# Exploring a minibinder against the BAG4 BAG domain

The starting design is a 76-residue minibinder that lays two helices against the BAG domain of mouse BAG family molecular chaperone regulator 4 (BAG4). All structures and outcomes here are computational predictions, not experimental measurements.

Target sequence: SIKKIIHVLEKVQFLEQEVEEFVGKKTDKAYWLLEEMLTKELLELDSVETGGQDSVRQARKEAVCKIQAILEKLEKKG

Starting binder: SNAFAVAEMIEFLTARREFEGDPAVRERLSAAIKALRQFLKDRSTGALSEEALRRKAESLRREFGELAREIERLRQ

Backbone model:
């Protein structure tokens, strides 16, 4: 539901800051940890049932797009 | 459903990558994970029809199977 999506976004806000501060390479464990934590949040969003509600579907879509953008930023830094 | 199959593939590839020492194999594992994440985005955003999603999921499962077999063969 919406509460699950909001909870994911709170965790993603923290992870976004970690990605902004990331310095290193794709071979670093810190890189893989961030990638895995963001990927876990994508999987959490994928499991959300929308129940045909457009507001839930839209919120999930926006959250997914945000996580993917953060992952792309991380990939460019590594 | 396909959602659970994709999640299982991502988890398997991630775990396998953690213990893989060959850079070329690690690169291939990373590319497969990235493709599966793109599938999750396509499904969540409604960018593809259900039929297109089924075809893409089938293609990704086939590629997963081929990669898994290739990794086993390279261990010989």
């Amino acid at each position: 539901s919406i509460k699950k999506i909001i909870h994911v976004l709170e965790k993603v806000q923290f992870l976004e800051q970690e990605v902004e501060e990331f310095v290193g390479k794709k071979t670093d464990k810190a890189y893989w940890l961030l990638e895995e934590m963001l990927t876990k949040e994508l999987l959490e969003l994928d499991s959300v049932e929308t129940g045909g509600q457009d507001s839930v579907r839209q919120a999930r879509k926006e959250a997914v797009c945000k996580i993917q953008a953060i992952l792309e930023k991380l990939e460019k830094k590594g | 459903s396909n959602a659970f199959a994709v999640a299982e593939m991502i988890e398997f590839l991630t775990a396998r990558r953690e213990f893989e020492g060959d850079p070329a194999v690690r690169e291939r594992l990373s590319a497969a994970i990235k493709a599966l994440r793109q599938f999750l985005k396509d499904r969540s955003t409604g960018a593809l029809s259900e039929e297109a999603l089924r075809r893409k999921a089938e293609s990704l499962r086939r590629e997963f199977g081929e990669l898994a077999r290739e990794i086993e063969r390279l261990r010989q």

The binder's first helix meets target Glu35, Glu36 and Leu43. Its second sets Arg37 among target Glu35, Thr39, Leu42 and Leu71, and also reaches target Trp32, Asp46, Lys61, Val64, Gln68 and Glu75.

## Ala5Ser/Thr14Leu

What happens with serine at loop position 5 and leucine at 14, in the first helix? The calculation disfavors the pair, and the starting design remains the current lead. Thr14 rested against target Glu36, whereas Leu14 finds no stable partner, and the salt bridge from binder Arg17 to target Glu35 disappears. Position 5 has no lasting contact either way. Leucine may suit this acidic patch poorly, though its effect is not isolated.

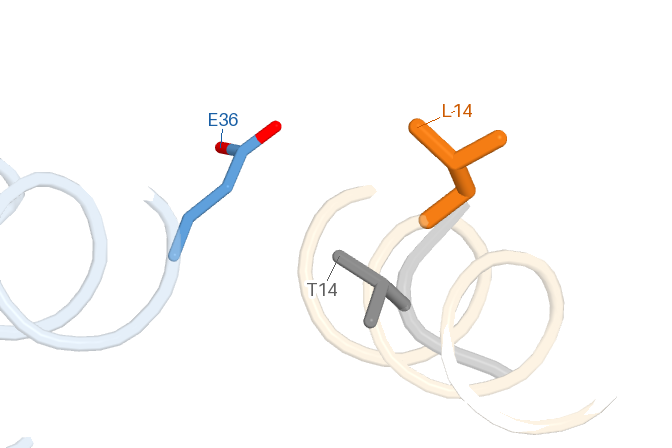
Thr14Leu beside target Glu36, with the old side chain gray, the new one orange and the target blue. Only one of the repeated predictions is pictured each time, with dashes for its possible hydrogen bonds; the description keeps to bonds found in a majority of the models.

## Arg26Phe/Lys41Leu

How do hydrophobic side chains fare in place of two positive ones in the second helix? They are favored, and this variant becomes the current lead. Phe26 meets target Trp32, as arginine did, while Leu41 keeps target Gln68 and trades Val64 for Leu42. The binder repositions, bringing its Val6 and Met9 against target Leu43. Added nonpolar contact may help, but neither substitution can be credited alone.

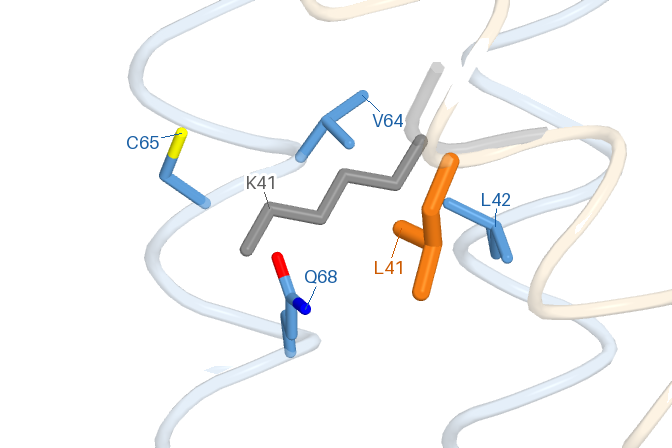
Lys41Leu among target Leu42, Val64, Cys65 and Gln68.

## Asn2Glu/Val6Glu

What do two glutamates near the binder's amino terminus do? The calculation is essentially indifferent, so the current lead stays. Position 2 loses its hydrogen bond to target Asp46, and position 6 now only grazes target Leu43. New contacts elsewhere, including a salt bridge from binder Glu20 to target Lys29, may offset those losses.

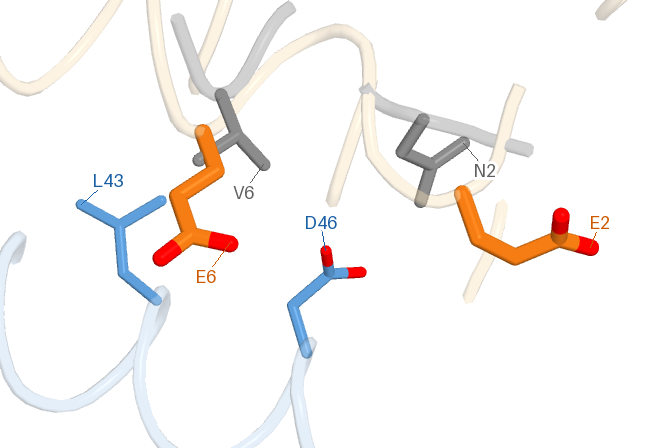
Val6Glu and Asn2Glu near target Leu43 and Asp46.

## Leu13Arg

Does arginine suit position 13 in the first helix? It is disfavored, and leucine is kept. Leu13 lay against target Glu36; Arg13 forms a salt bridge with it but also presses against target Lys40. That neighboring positive charge, or the cost of taking water away from arginine, may outweigh the new pairing.

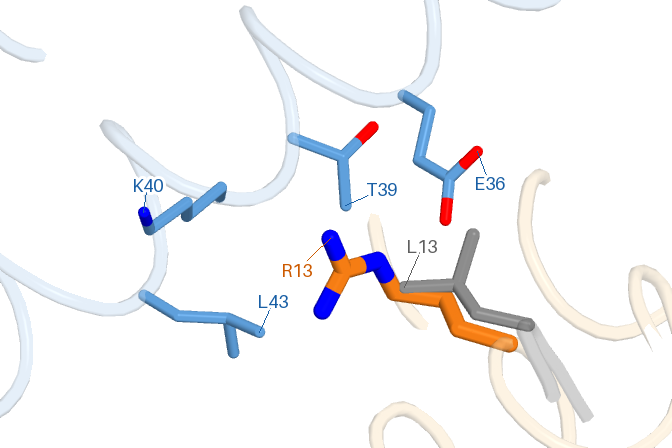
Leu13Arg with target Glu36, Thr39, Lys40 and Leu43.

## Glu20Arg

What follows from reversing the charge at loop position 20? The variant is slightly disfavored and is set aside. Glu20 only skimmed target Lys29 and Trp32, while Arg20 settles against the tryptophan. Arginine cannot pair with target Lys29 as glutamate does in some other variants, which might explain the small cost.

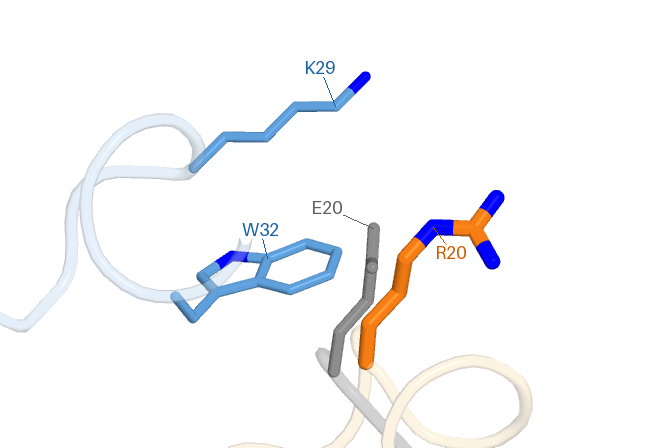
Glu20Arg near target Lys29 and Trp32.

## Phe26Tyr/Leu41Asn

How does the second helix respond to the more polar tyrosine at 26 and asparagine at 41? The calculation disfavors them, leaving the current lead unchanged. Tyr26 preserves the contact with target Trp32, but Asn41 leaves target Leu42 and Gln68 for Val64. A short amide is plausibly a poor partner for valine, although tyrosine's hydroxyl could also contribute.

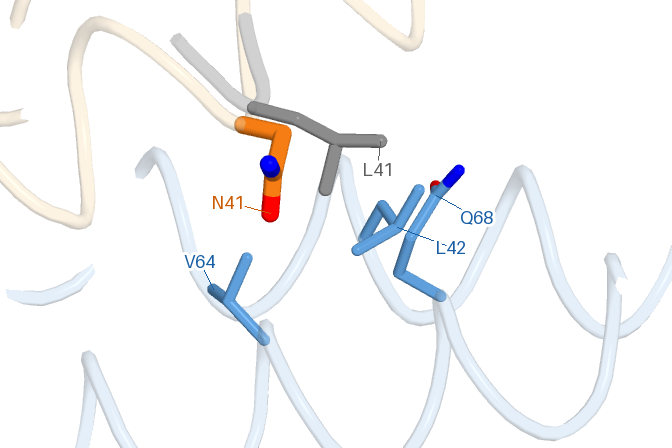
Leu41Asn with target Leu42, Val64 and Gln68.

## Leu41Lys/Ser44Ala

What if lysine returns to 41 and alanine replaces serine one turn along? This combination is favored and becomes the current lead. Lys41 gives up target Leu42 but keeps Gln68, and Ala44 sits against target Val64, as serine did. Binder Glu20 gains a salt bridge to target Lys29, and binder Arg37 a backbone hydrogen bond with target Gln68. Alanine suits both a helix and a nonpolar neighbor, a possible reason for the gain, though the substitutions are tested together.

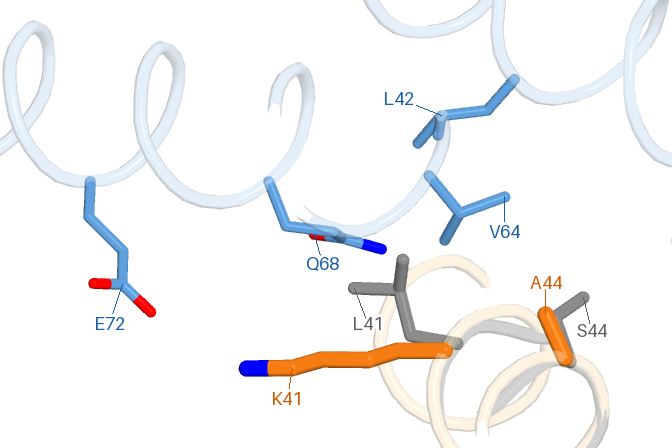
Leu41Lys and Ser44Ala with target Leu42, Val64, Gln68 and Glu72.

## Ala5Ser

Does serine at loop position 5 matter by itself? Here it is neither favored nor disfavored, and alanine stays. Neither side chain holds a contact with the target. Binder Val6 leaves target Leu43 and binder Glu20 loses its bridge to target Lys29, while binder Arg17 moves away from the like charge of target Lys40, so the changes may balance.

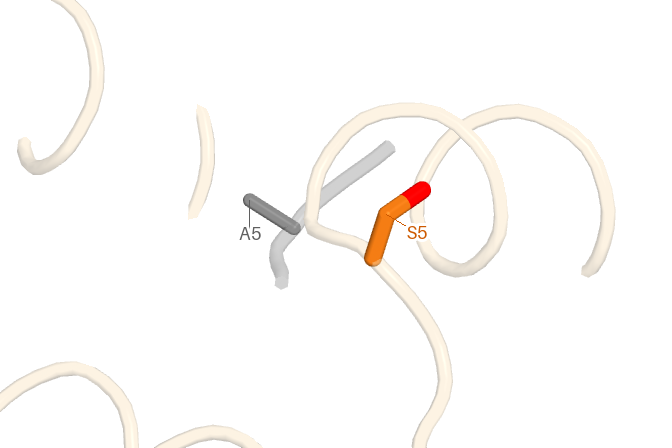
Ala5Ser, with the old binder overlaid on the new pose and no target residue near enough to draw.

## Phe26Arg/Gln38Asn

What comes of restoring arginine at 26 while shortening glutamine to asparagine at 38? The calculation slightly favors this variant, making it the current lead. Arg26 only brushes target Trp32, where phenylalanine made fuller contact, and Asn38 just reaches target Gln68, where glutamine had no regular partner.

The binder also shifts. Its Val6 and Met9 lose contacts, while its Ile10 meets target Leu43, its Thr14 meets target Glu36 and its Arg17 bridges to target Glu35. This reseating of the first helix may matter more than either new side chain's own contacts.

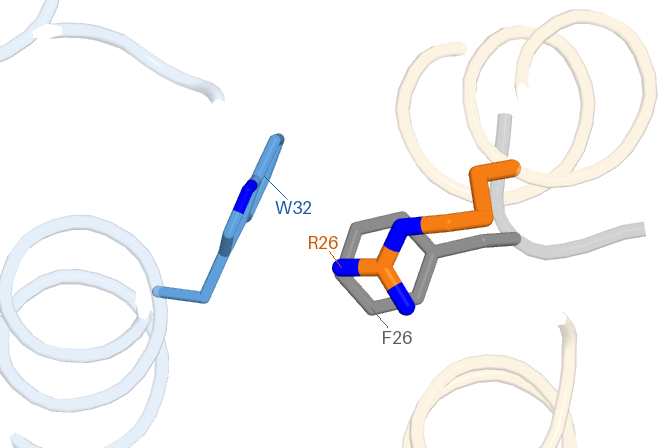
Phe26Arg beside target Trp32.

## Ala5Ser alongside Arg26 and Asn38

How does serine at 5 fare in this repositioned binder? It is slightly favored and joins the current lead. Position 5 makes no persistent target contact before or after, so the contacts do not explain this small gain.

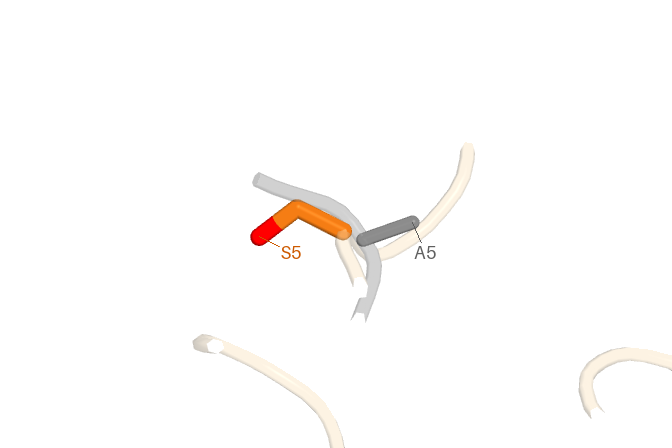
Ala5Ser, with no target residue close enough to show.

## Arg17Phe/Arg37Thr

Can phenylalanine at 17 and threonine at 37 stand in for an arginine on each helix? The pair is strongly disfavored and is dropped. Phe17 keeps target Trp32 but loses the salt bridges to Glu35 and Glu36. Arg37 bridged to target Glu35, hydrogen-bonded with Thr39 and Gln68, and lay along Leu42 and Leu71; Thr37 retains only target Leu42. Removing both positive partners from the acidic patch probably accounts for much of the decline.

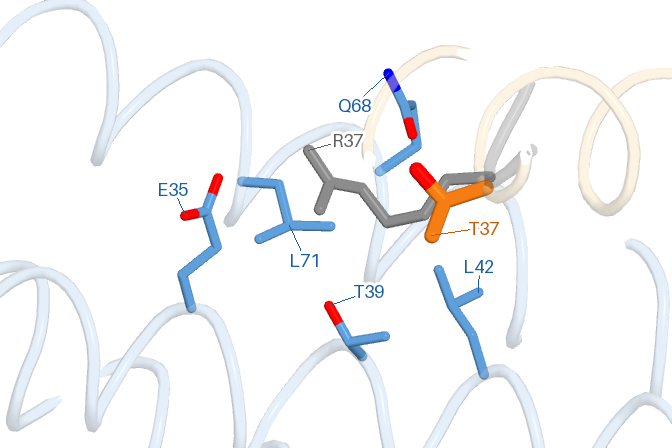
Arg37Thr with target Glu35, Thr39, Leu42, Gln68 and Leu71.

## Arg17Tyr/Thr45Glu

What about tyrosine at 17 with glutamate at 45, in the second helix? The calculation disfavors this variant, and the current lead stands. Tyr17 lies against target Trp32 without replacing arginine's salt bridges, and position 45 moves from target Lys61 to Cys65. Both aromatic replacements at 17 accompany a decline, suggesting that charge matters there, although neither is tested alone.

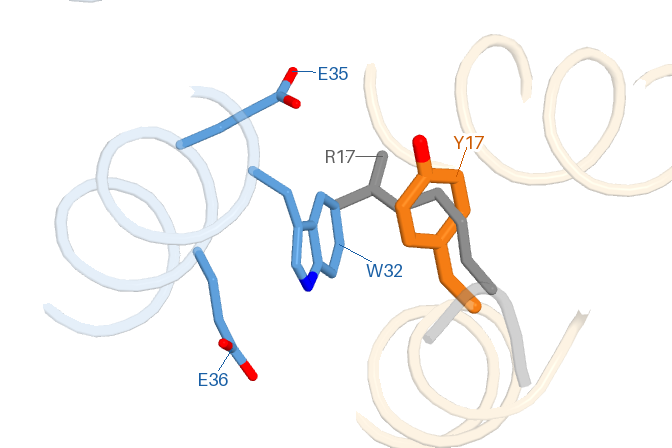
Arg17Tyr with target Trp32, Glu35 and Glu36.

## Arg37Asp/Leu40Lys

How does the second helix take aspartate at 37 and lysine at 40? They are heavily disfavored and are not kept. Previously Arg37 held its network around target Glu35 and Thr39, and Leu40 rested on target Asp46. Now the binder cannot be placed reliably, so its new contacts are unknown. Repulsion between binder Asp37 and target Glu35 is one plausible cause.

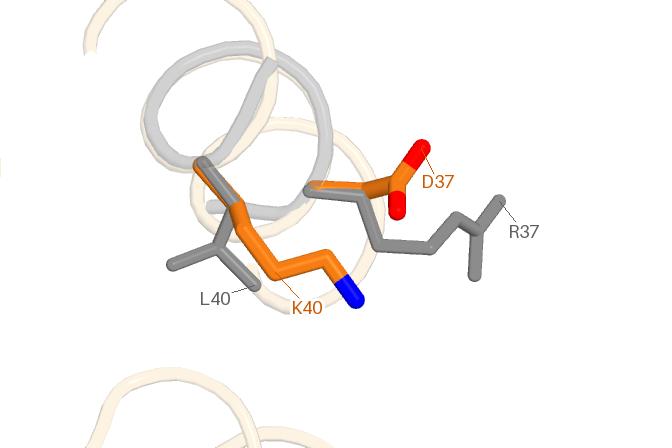
Arg37Asp and Leu40Lys, with the old binder overlaid on the new pose and no target residue within drawing range.

## Ile10Thr/Ala44Asp

What is the effect of polar threonine at 10 and charged aspartate at 44? The calculation disfavors them by a wide margin, so the current lead is retained. Thr10 scarcely reaches target Leu43, which isoleucine covered, and Asp44 loses alanine's contact with target Val64. The binder moves, and its Arg17 no longer bridges to target Glu35. Both substitutions put polar groups opposite hydrocarbon, a likely mismatch.

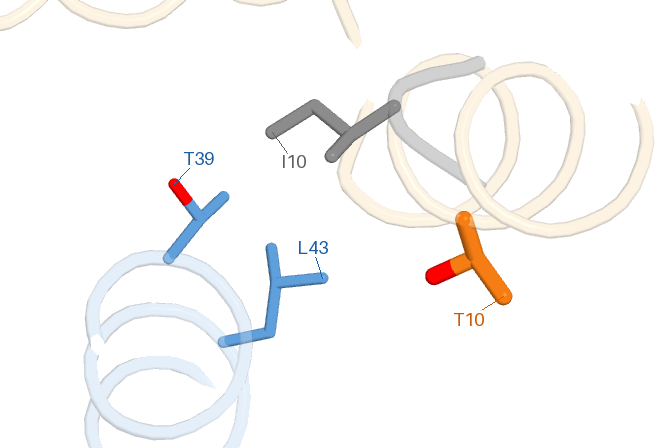
Ile10Thr near target Thr39 and Leu43.

## The final design and what the target wants

The best design carries Ala5Ser/Gln38Asn/Ser44Ala, with positions 26 and 41 back at their original residues. The calculation strongly favors it over the start and predicts its interface with confidence.

Final binder: SNAFSVAEMIEFLTARREFEGDPAVRERLSAAIKALRNFLKDRATGALSEEALRRKAESLRREFGELAREIERLRQ

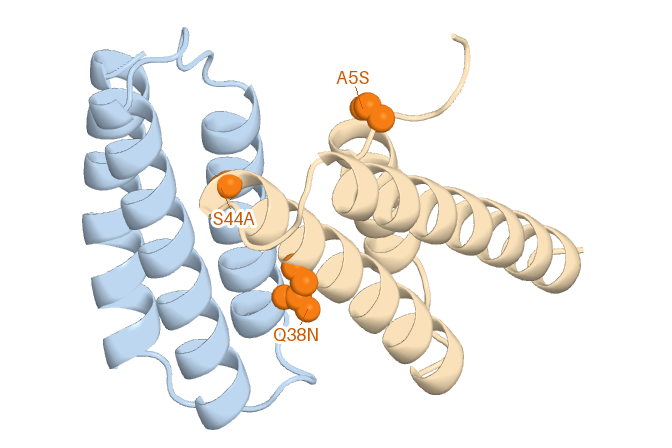
The final complex, with the target pale blue, the binder pale orange and side chains that differ from the start as orange spheres.

The predictions favor arginines at binder positions 17 and 37. The first pairs with target Glu35 and Glu36, while the second combines a bridge to target Glu35 with hydrogen bonds and nonpolar contact. They also favor nonpolar side chains opposite nonpolar ones: isoleucine at 10 against target Leu43, and a small alanine at 44 against target Val64.

Around these, the favored design keeps Thr14 on target Glu36 and Lys41 along target Val64 and Gln68. Binder Lys34 and Arg43 bridge to target Glu75 and Asp46 respectively, though neither is varied.

The predictions argue against removing the central arginines, making positions 10 and 44 polar together, or adding arginine at 13 or, more mildly, at 20. Much of this evidence comes from paired substitutions, so it supports the overall pattern more firmly than any single residue.